Scientist: How does a binder grip a surface crowded with carboxylates, with aromatic and aliphatic side chains scattered among them? That is the problem posed by this site on a DUF1877 family protein from Actinomycetes.

The target sequence is: MSINGNWLRVTPAELARAKDDLDWAEEFVQAAVAAEDERLCGTDKAWQAFEFLLERRGFDIEIAYGAESFVETPDLDPDDEEFVEPEVDWGYGPPRYLTPEQVATAATELAGLTEDDLIRGVDPAELTRAQIYPDVWDRPDELRWVTHHLPYVQDYFAAAAKDGDAIICWLD

The starting nanobody is: EVQLVESGGGLVQPGRSLTLSCAASGFMRSFNVVGWYRQAPGKQRELVAAITDKKASYADSVKGRFTISRDNAKNSIYLQMNSLRPEDTALYYCAAKDYVFKPKYWGQGTQVTVSS

In silico complex, binder last:
Amino acid sequence: MSINGNWLRVTPAELARAKDDLDWAEEFVQAAVAAEDERLCGTDKAWQAFEFLLERRGFDIEIAYGAESFVETPDLDPDDEEFVEPEVDWGYGPPRYLTPEQVATAATELAGLTEDDLIRGVDPAELTRAQIYPDVWDRPDELRWVTHHLPYVQDYFAAAAKDGDAIICWLD
Amino acid sequence: EVQLVESGGGLVQPGRSLTLSCAASGFMRSFNVVGWYRQAPGKQRELVAAITDKKASYADSVKGRFTISRDNAKNSIYLQMNSLRPEDTALYYCAAKDYVFKPKYWGQGTQVTVSS
Repeated sequence: MSINGNWLRVTPAELARAKDDLDWAEEFVQAAVAAEDERLCGTDKAWQAFEFLLERRGFDIEIAYGAESFVETPDLDPDDEEFVEPEVDWGYGPPRYLTPEQVATAATELAGLTEDDLIRGVDPAELTRAQIYPDVWDRPDELRWVTHHLPYVQDYFAAAAKDGDAIICWLD
Repeated sequence: EVQLVESGGGLVQPGRSLTLSCAASGFMRSFNVVGWYRQAPGKQRELVAAITDKKASYADSVKGRFTISRDNAKNSIYLQMNSLRPEDTALYYCAAKDYVFKPKYWGQGTQVTVSS
């Protein structure tokens, strides 16, 4: 199973349109992917481990998953034994997003980190116990494989913040 | 495997309050929906409350008396139960669902008994 974390920087106008028309948003994102648009970034398979390490450092904004939903979660049906599943799926769940304000805050908080900061005091067994994808944490240096993304993520968020962009987030 | 461990159950008098806690061994941010179920003796398990990132929902029988919350940083889910009644007596289970990886996870339960 290969699950990749993806980001697309978008202008506030593009975000507003995506919120109004999610079918357009999906086509827009797919066109950007096909064109290898410069506004794309990702963490490949490291998305969940990267989010886990950030949370451990006190980050409140879910930058890999995305903090905001495009669709409201339906009310739970108390007569239903199962949780209601979302109707929109861009691979491994619905898309989410970060507002320009969340991007700016995240860019500031990311800028203060080094790769060593992310793993200082981290026992890889923590990730195994948390069942963090992918299941590789018993191998040497796998935390470094995750943290090697940090400089690219920092640059991406700094550029997005400078332009006042939002970010669309999805897993596929 | 993700493990959910409930605590905070006990014997209380009607009208009193309890707070249930659920500690998750997994990564809480990965769970799109988390919630509490209960099962009284001889009855089917029923949904009591559930919460996403943004929205909590409640069974009609507990609306206004129970409050669910989640704290992702502490990997914990809470159920504040006020104005307890004898009919709230049940084994209370924590549950979590991850839409990426699909399975629903269950705790072992904590007993709440409301009696004079």

Colleague: All structures and effects on binding here are computed, not measured. Numbering runs sequentially along each chain, with no antibody scheme. Each step makes swaps in the incumbent, the best binder so far.

Scientist: In CDR1, G35 grazes target F83, while F101 in CDR3 rests against target I3, W47 and Y133. Does G35->S/F101->W do anything to binding?

Colleague: Yes, it weakens predicted binding, so the starting design stays. No reliable pose emerges. The larger ring may fit poorly, but either swap could be responsible.

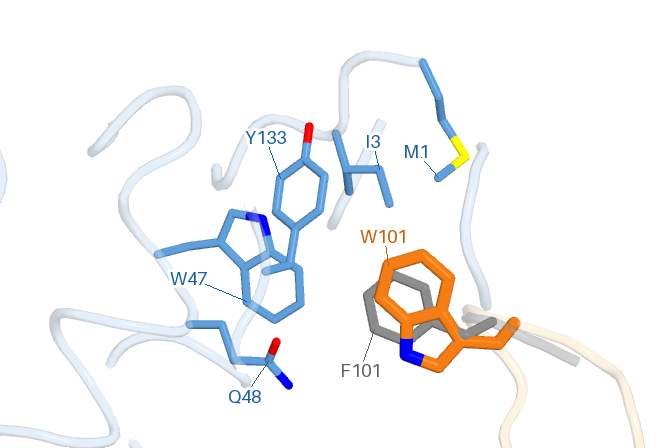
F101->W is shown with the old side chain gray, the new one orange, and target residues, including I3, W47 and Y133, blue. Each close-up shows one of several predicted models, with close polar atoms joined by dashes; the description keeps to bonds found in a majority of the models.

Scientist: V33 in CDR1 and K97 in CDR3 both touch target F83, and K97 forms a salt bridge with target E85. Does V33->L/K97->A hold on as well?

Colleague: No, it is predicted to hold far less well. Its placement is uncertain, though removing a positive charge beside an acidic loop may be costly in this design.

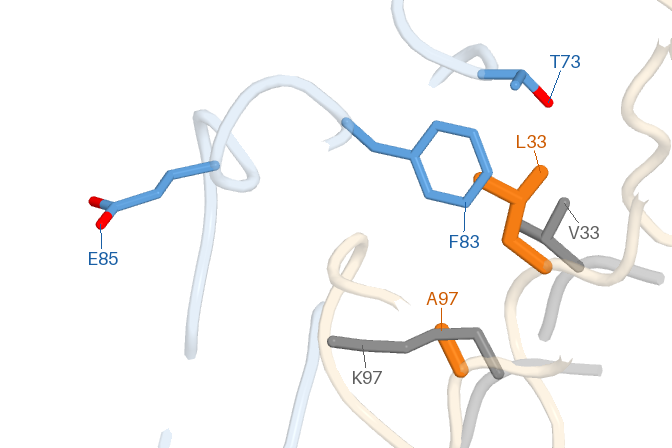
V33->L/K97->A is shown with target T73, F83 and E85.

Scientist: T52 in CDR2 touches target T73. Y99 in CDR3 lies against target E85 and P86 and hydrogen-bonds to the V84 backbone. Is T52->I/K97->A/Y99->W, removing that lysine again, a good idea?

Colleague: Predicted binding drops sharply. Without a trustworthy pose, I can only suspect the lost lysine charge or tyrosine hydrogen bond.

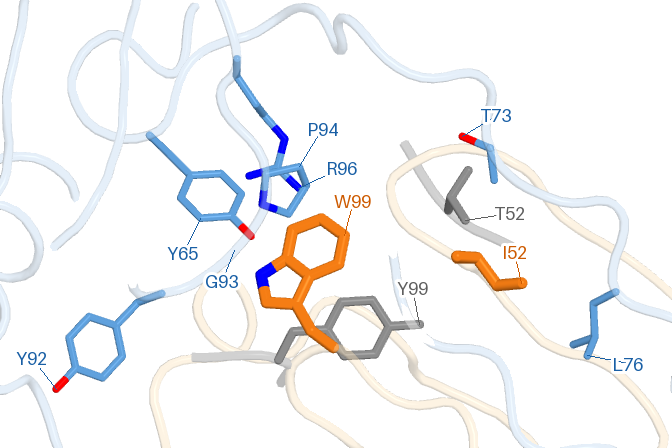
Y99->W and T52->I are shown with target Y65, T73, L76 and P94.

Scientist: S30 in CDR1 brushes target Q48 and Y65. How would you classify S30->G/T52->I/F101->P, which also revisits the contacts at target T73 and around I3?

Colleague: As affinity-reducing, by prediction. The new contacts are unresolved. Proline removes an aromatic ring and constrains the backbone, which might contribute.

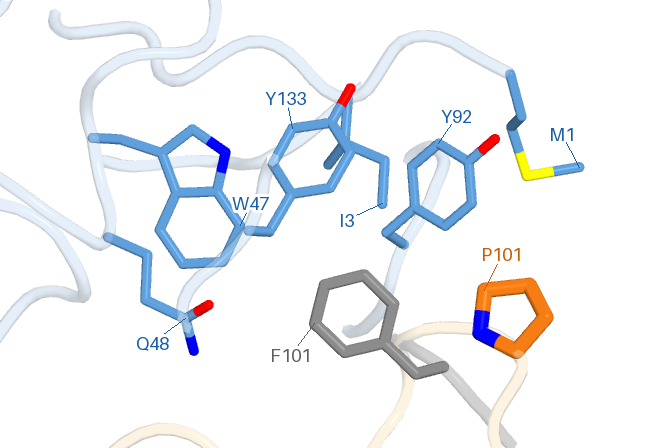
F101->P is shown with target I3, W47, Y92 and Y133.

Scientist: F27 in CDR1 nestles among target Q48, E51, F52, E55 and I132. Can I change it along with that serine, as F27->W/S30->D, without losing binding?

Colleague: No, expect a large loss. There is no dependable pose, but tryptophan may crowd the target helix, and aspartate brings negative charge to an acidic surface.

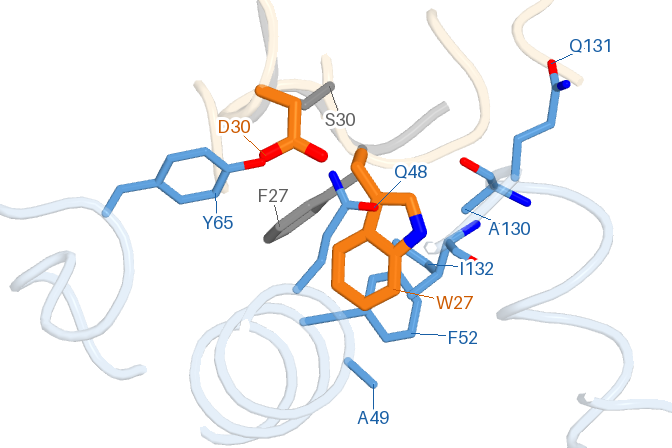
F27->W/S30->D is laid onto the incumbent's pose, with target Q48, F52, Y65 and I132.

Scientist: S57 in CDR2 touches target L76, and binder K97 still pairs with target E85. How does predicted affinity change with S57->N/K97->A?

Colleague: It falls steeply, with no settled pose. The recurring K97->A is a suspect in this background, though it hasn't appeared alone.

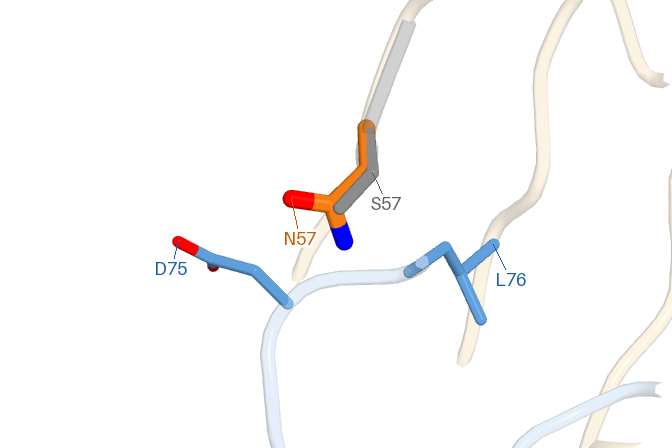
S57->N is laid onto the incumbent's pose, with target D75 and L76.

Scientist: K54 in CDR2 pairs with target E68, and binder F101 meets the patch around target I3. Does K54->R/F101->G affect binding at all?

Colleague: Yes, it greatly weakens modelled binding, and the geometry is uncertain. Arginine keeps the charge whereas glycine removes the entire side chain, so lost hydrophobic contact seems the likelier cause.

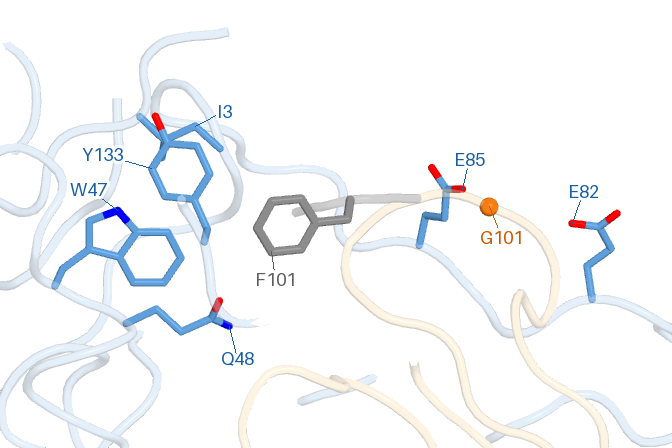
F101->G is laid onto the incumbent's pose, with target I3, W47 and Y133.

Scientist: Binder V33 meets target F83, and A50 in CDR2 meets target L76. Does V33->G/A50->I keep its hold?

Colleague: No, its predicted hold is much weaker. It can't be placed reliably, but glycine may leave a gap that extra bulk elsewhere doesn't fill.

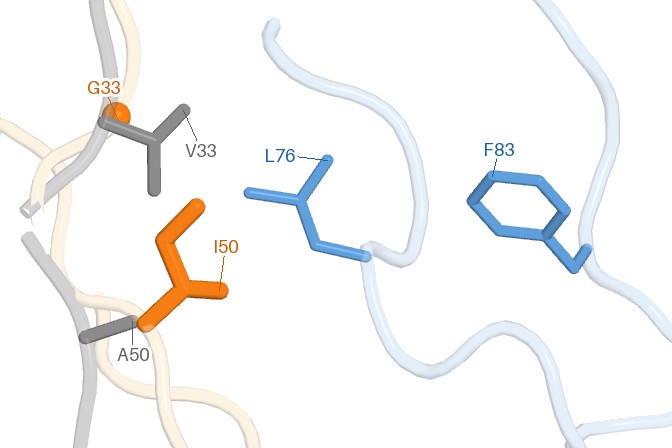
V33->G/A50->I is shown with target L76 and F83.

Scientist: K55 in CDR2 pairs with target D75. In CDR3, A95 grazes target F83, and Y99 lies along target V84 to P86. K55->R/A95->Y/Y99->R: good idea or bad?

Colleague: Predicted affinity rises greatly, and this becomes the incumbent. R55 keeps the salt bridge and hydrogen-bonds to the target T73 backbone, while Y95 only skims target E82. R99 pairs with target E62 and lies against Y65, although near the target's positive R96.

Elsewhere, binder K104 gains a bridge to target E82, while some packing goes, including binder F101 against target W47. Added positive charge plausibly suits this acidic site, but no swap is isolated.

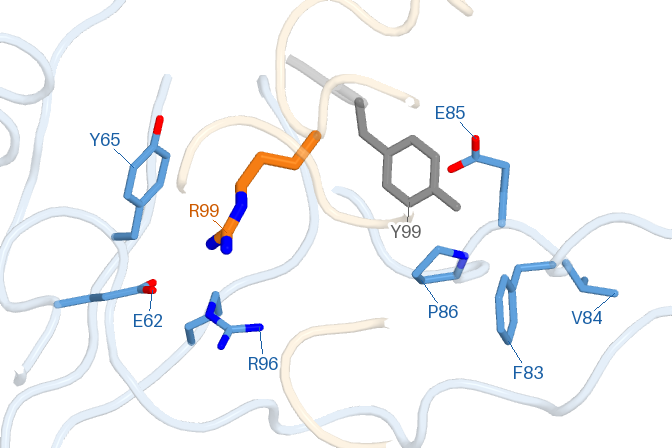
Y99->R is shown with target E62, Y65, E85 and R96.

Scientist: Binder R55, K97 and R99 now pair with target D75, E85 and E62, respectively. How do you classify R55->K/K97->A/R99->F?

Colleague: As reducing predicted affinity. K55 pairs with target E72 instead, A97 has no steady partner, and F99 lies against target P86 and P94. That packing may not repay the lost salt bridges.

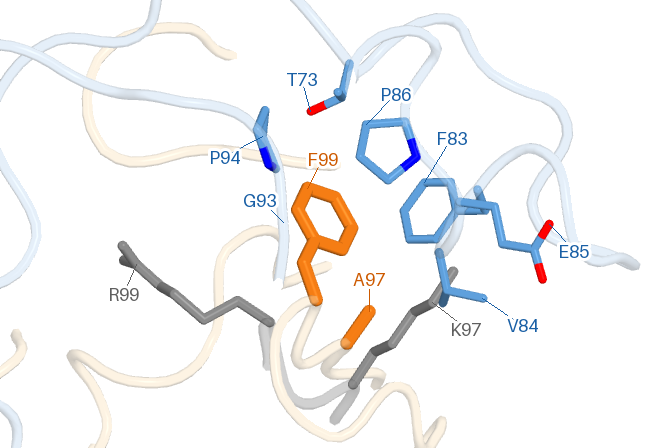
R99->F and K97->A are shown with target F83, E85, P86 and P94.

Scientist: Binder F27 sits against the helix around target F52, and binder R55 holds target T73 and D75. Can I order F27->R/R55->Y without worrying?

Colleague: No, binding is expected to drop a long way. R27 bridges to target E55 and touches F52, A130 and I132, but leaves Q48 and E51. Y55 touches target T73 without bridging to D75. A new charge pair apparently can't cover these combined losses.

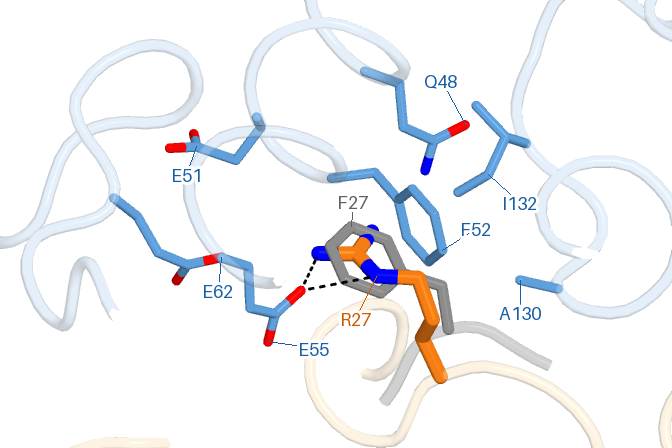
F27->R is shown with target E51, F52, E55 and I132.

Scientist: In CDR3, P103 has no steady contact, and K104 pairs with target E82. What does P103->K/K104->Q do to predicted affinity?

Colleague: It rises, and both swaps carry forward. K103 finds no steady partner, Q104 merely brushes target E82, and binder E1 loses its backbone hydrogen bond to target Q131. These contacts don't explain the gain.

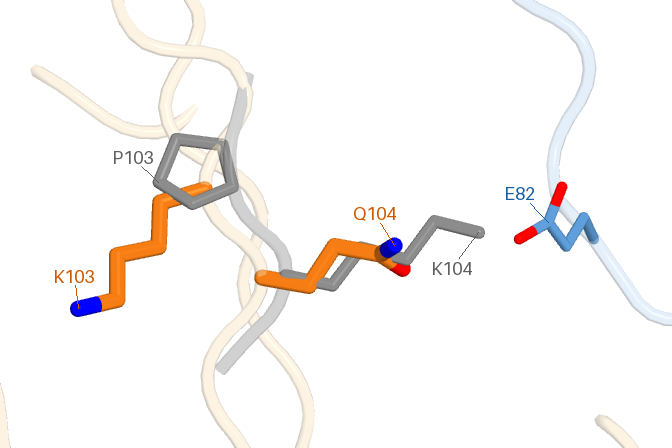
P103->K/K104->Q is shown with target E82.

Scientist: N32 in CDR1 hydrogen-bonds to target E85, and D53 in CDR2 pairs with target R96. Does N32->K/D53->L change binding?

Colleague: Yes, predicted binding is far weaker. K32 forms a salt bridge with target E85, but L53 only leans against target R96. Leaving that arginine without its acidic partner, near binder R99, may outweigh the new bridge.

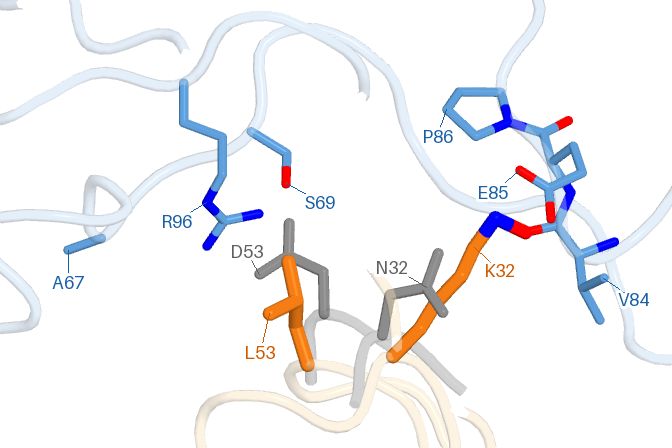
N32->K/D53->L is shown with target E85 and R96.

Scientist: Binder R55 still pairs with target D75, while binder Y95 now lacks a steady contact. Does reverting them, R55->K/Y95->A, hold on as well?

Colleague: Yes, and even better in the prediction, making it the incumbent. K55 only grazes target T73 and D75, and binder K97 loses its bridge to target E85. However, A95 meets target F83, and framework Y37 gains contact with target E81 and F83, including a hydrogen bond to the F83 backbone. The small alanine may let that loop settle closer.

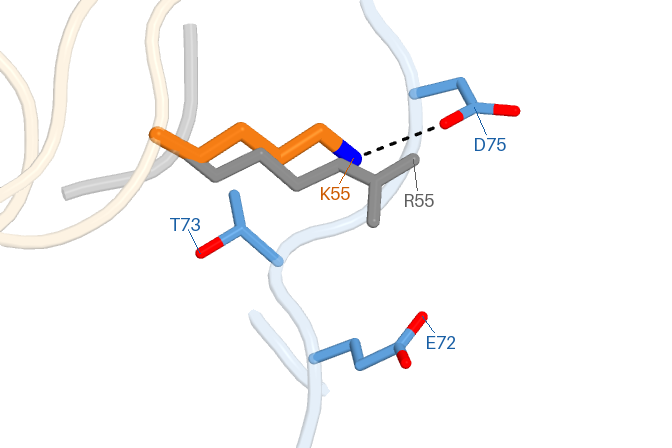
R55->K is shown with target E72, T73 and D75.

Scientist: V34 in CDR1 skims target F83, and binder A50 now rests against it. Is V34->Y/A50->L a good idea or a bad one?

Colleague: Neither, really. Predicted binding holds about steady, so the incumbent stays. Y34 still hardly reaches target F83, while L50 touches both that ring and target L76. There seems to be room for bulk, but no net reward.

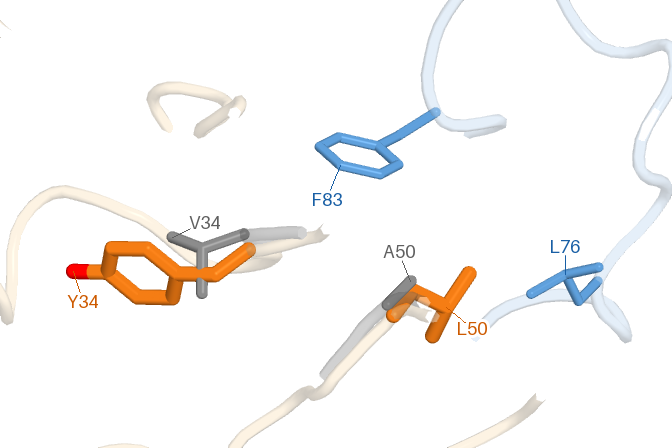
V34->Y/A50->L is shown with target L76 and F83.

Scientist: R29 in CDR1 bridges to target E51, E55 and E62 and hydrogen-bonds to the F59 backbone. Binder V33 touches target F83. How would you class R29->N/V33->L?

Colleague: Roughly neutral in the prediction, and it isn't kept. N29 hydrogen-bonds to target E62, and L33 touches target T73 as well as F83. Either added packing offsets the lost bridges, or they contribute less than their appearance suggests.

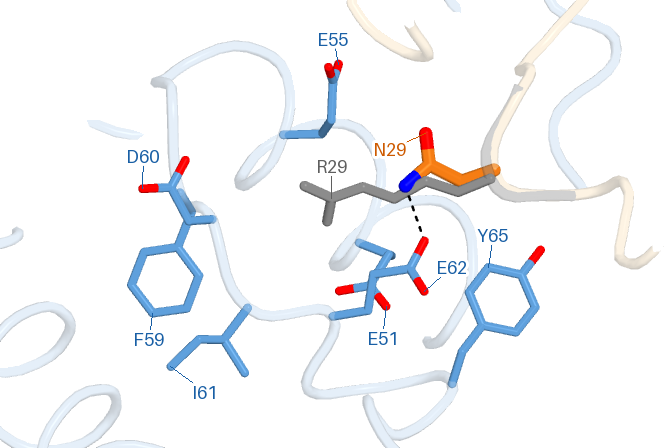
R29->N is shown with target E51, E55, F59 and E62.

Scientist: With that valine still on target F83, and binder R99 on target E62 and Y65, can I make V33->L/R99->F without losing binding?

Colleague: No, predicted binding drops. The pose shifts, putting L33 against target D75 and L76, and F99 among target T73, P74, F83, P86 and P94. Since the previous step tolerates L33, losing the arginine is the likelier cause.

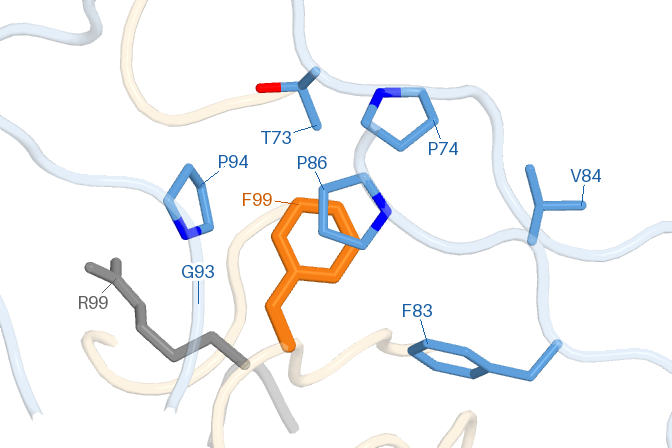
R99->F is shown with target T73, P74, F83, P86 and P94.

Scientist: Binder T52 and S57 touch target T73 and L76, respectively. Binder K97 now pairs with target E82, touches F83 and E85, and hydrogen-bonds to the F83 backbone. What happens to predicted affinity with T52->I/S57->T/K97->A?

Colleague: It stays about level, so the incumbent remains. In a shifted pose, I52 touches target T73 and D75, T57 has no steady partner, and A97 meets target L76. New hydrogen bonds, from binder F27 to target A130 and binder Y37 to target D75, may compensate. The lysine's value seems to depend on its surroundings.

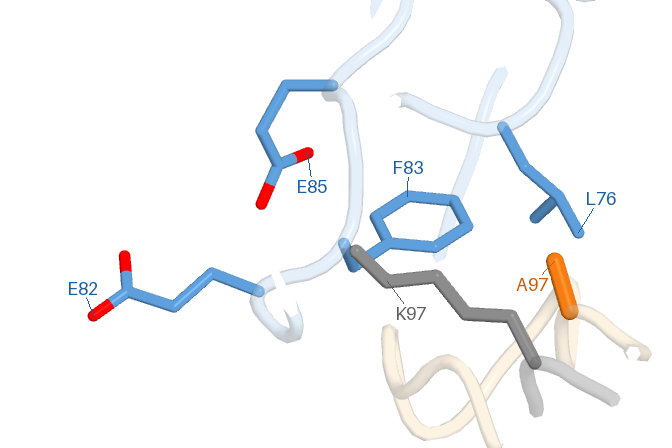
K97->A is shown with target L76, E82, F83 and E85.

Scientist: Which design comes out best overall?

Colleague: The one left by R55->K/Y95->A. It differs from the start by Y99->R/P103->K/K104->Q and is predicted to bind far better, with a confidently modelled interface.

Its sequence is: EVQLVESGGGLVQPGRSLTLSCAASGFMRSFNVVGWYRQAPGKQRELVAAITDKKASYADSVKGRFTISRDNAKNSIYLQMNSLRPEDTALYYCAAKDRVFKKQYWGQGTQVTVSS

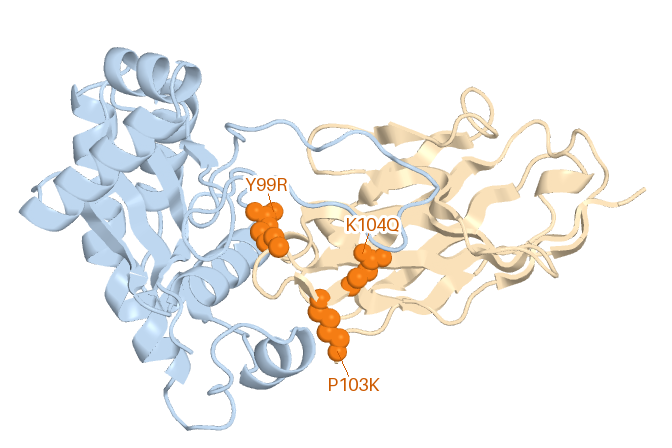
The whole final complex is shown with the target pale blue, the binder pale orange, and side chains that differ from the start as orange spheres.

Scientist: So what does this target want from a binder?

Colleague: The swaps come in groups, so individual roles are inferences. The predictions favor well-placed charges: binder R99 facing target E62, and an acidic binder D53 facing target R96. They favor keeping phenylalanine at binder 27, against the helix around target F52, and at 101, beside target M1 and I3.

They also favor room for target F83, which the final model surrounds with binder V33, Y37, A50, K97, Q104 and a small A95, while framework L47 reaches both that ring and target L76 and P78. Binder R29 and K97 form salt bridges, yet each appears replaceable in some combination.

The predictions disfavor combinations that replace either phenylalanine, put an aromatic ring back at binder 99, strip binder 33 to glycine or remove the acid at binder 53. Even on this acidic surface, adding positive charge doesn't ensure better predicted binding.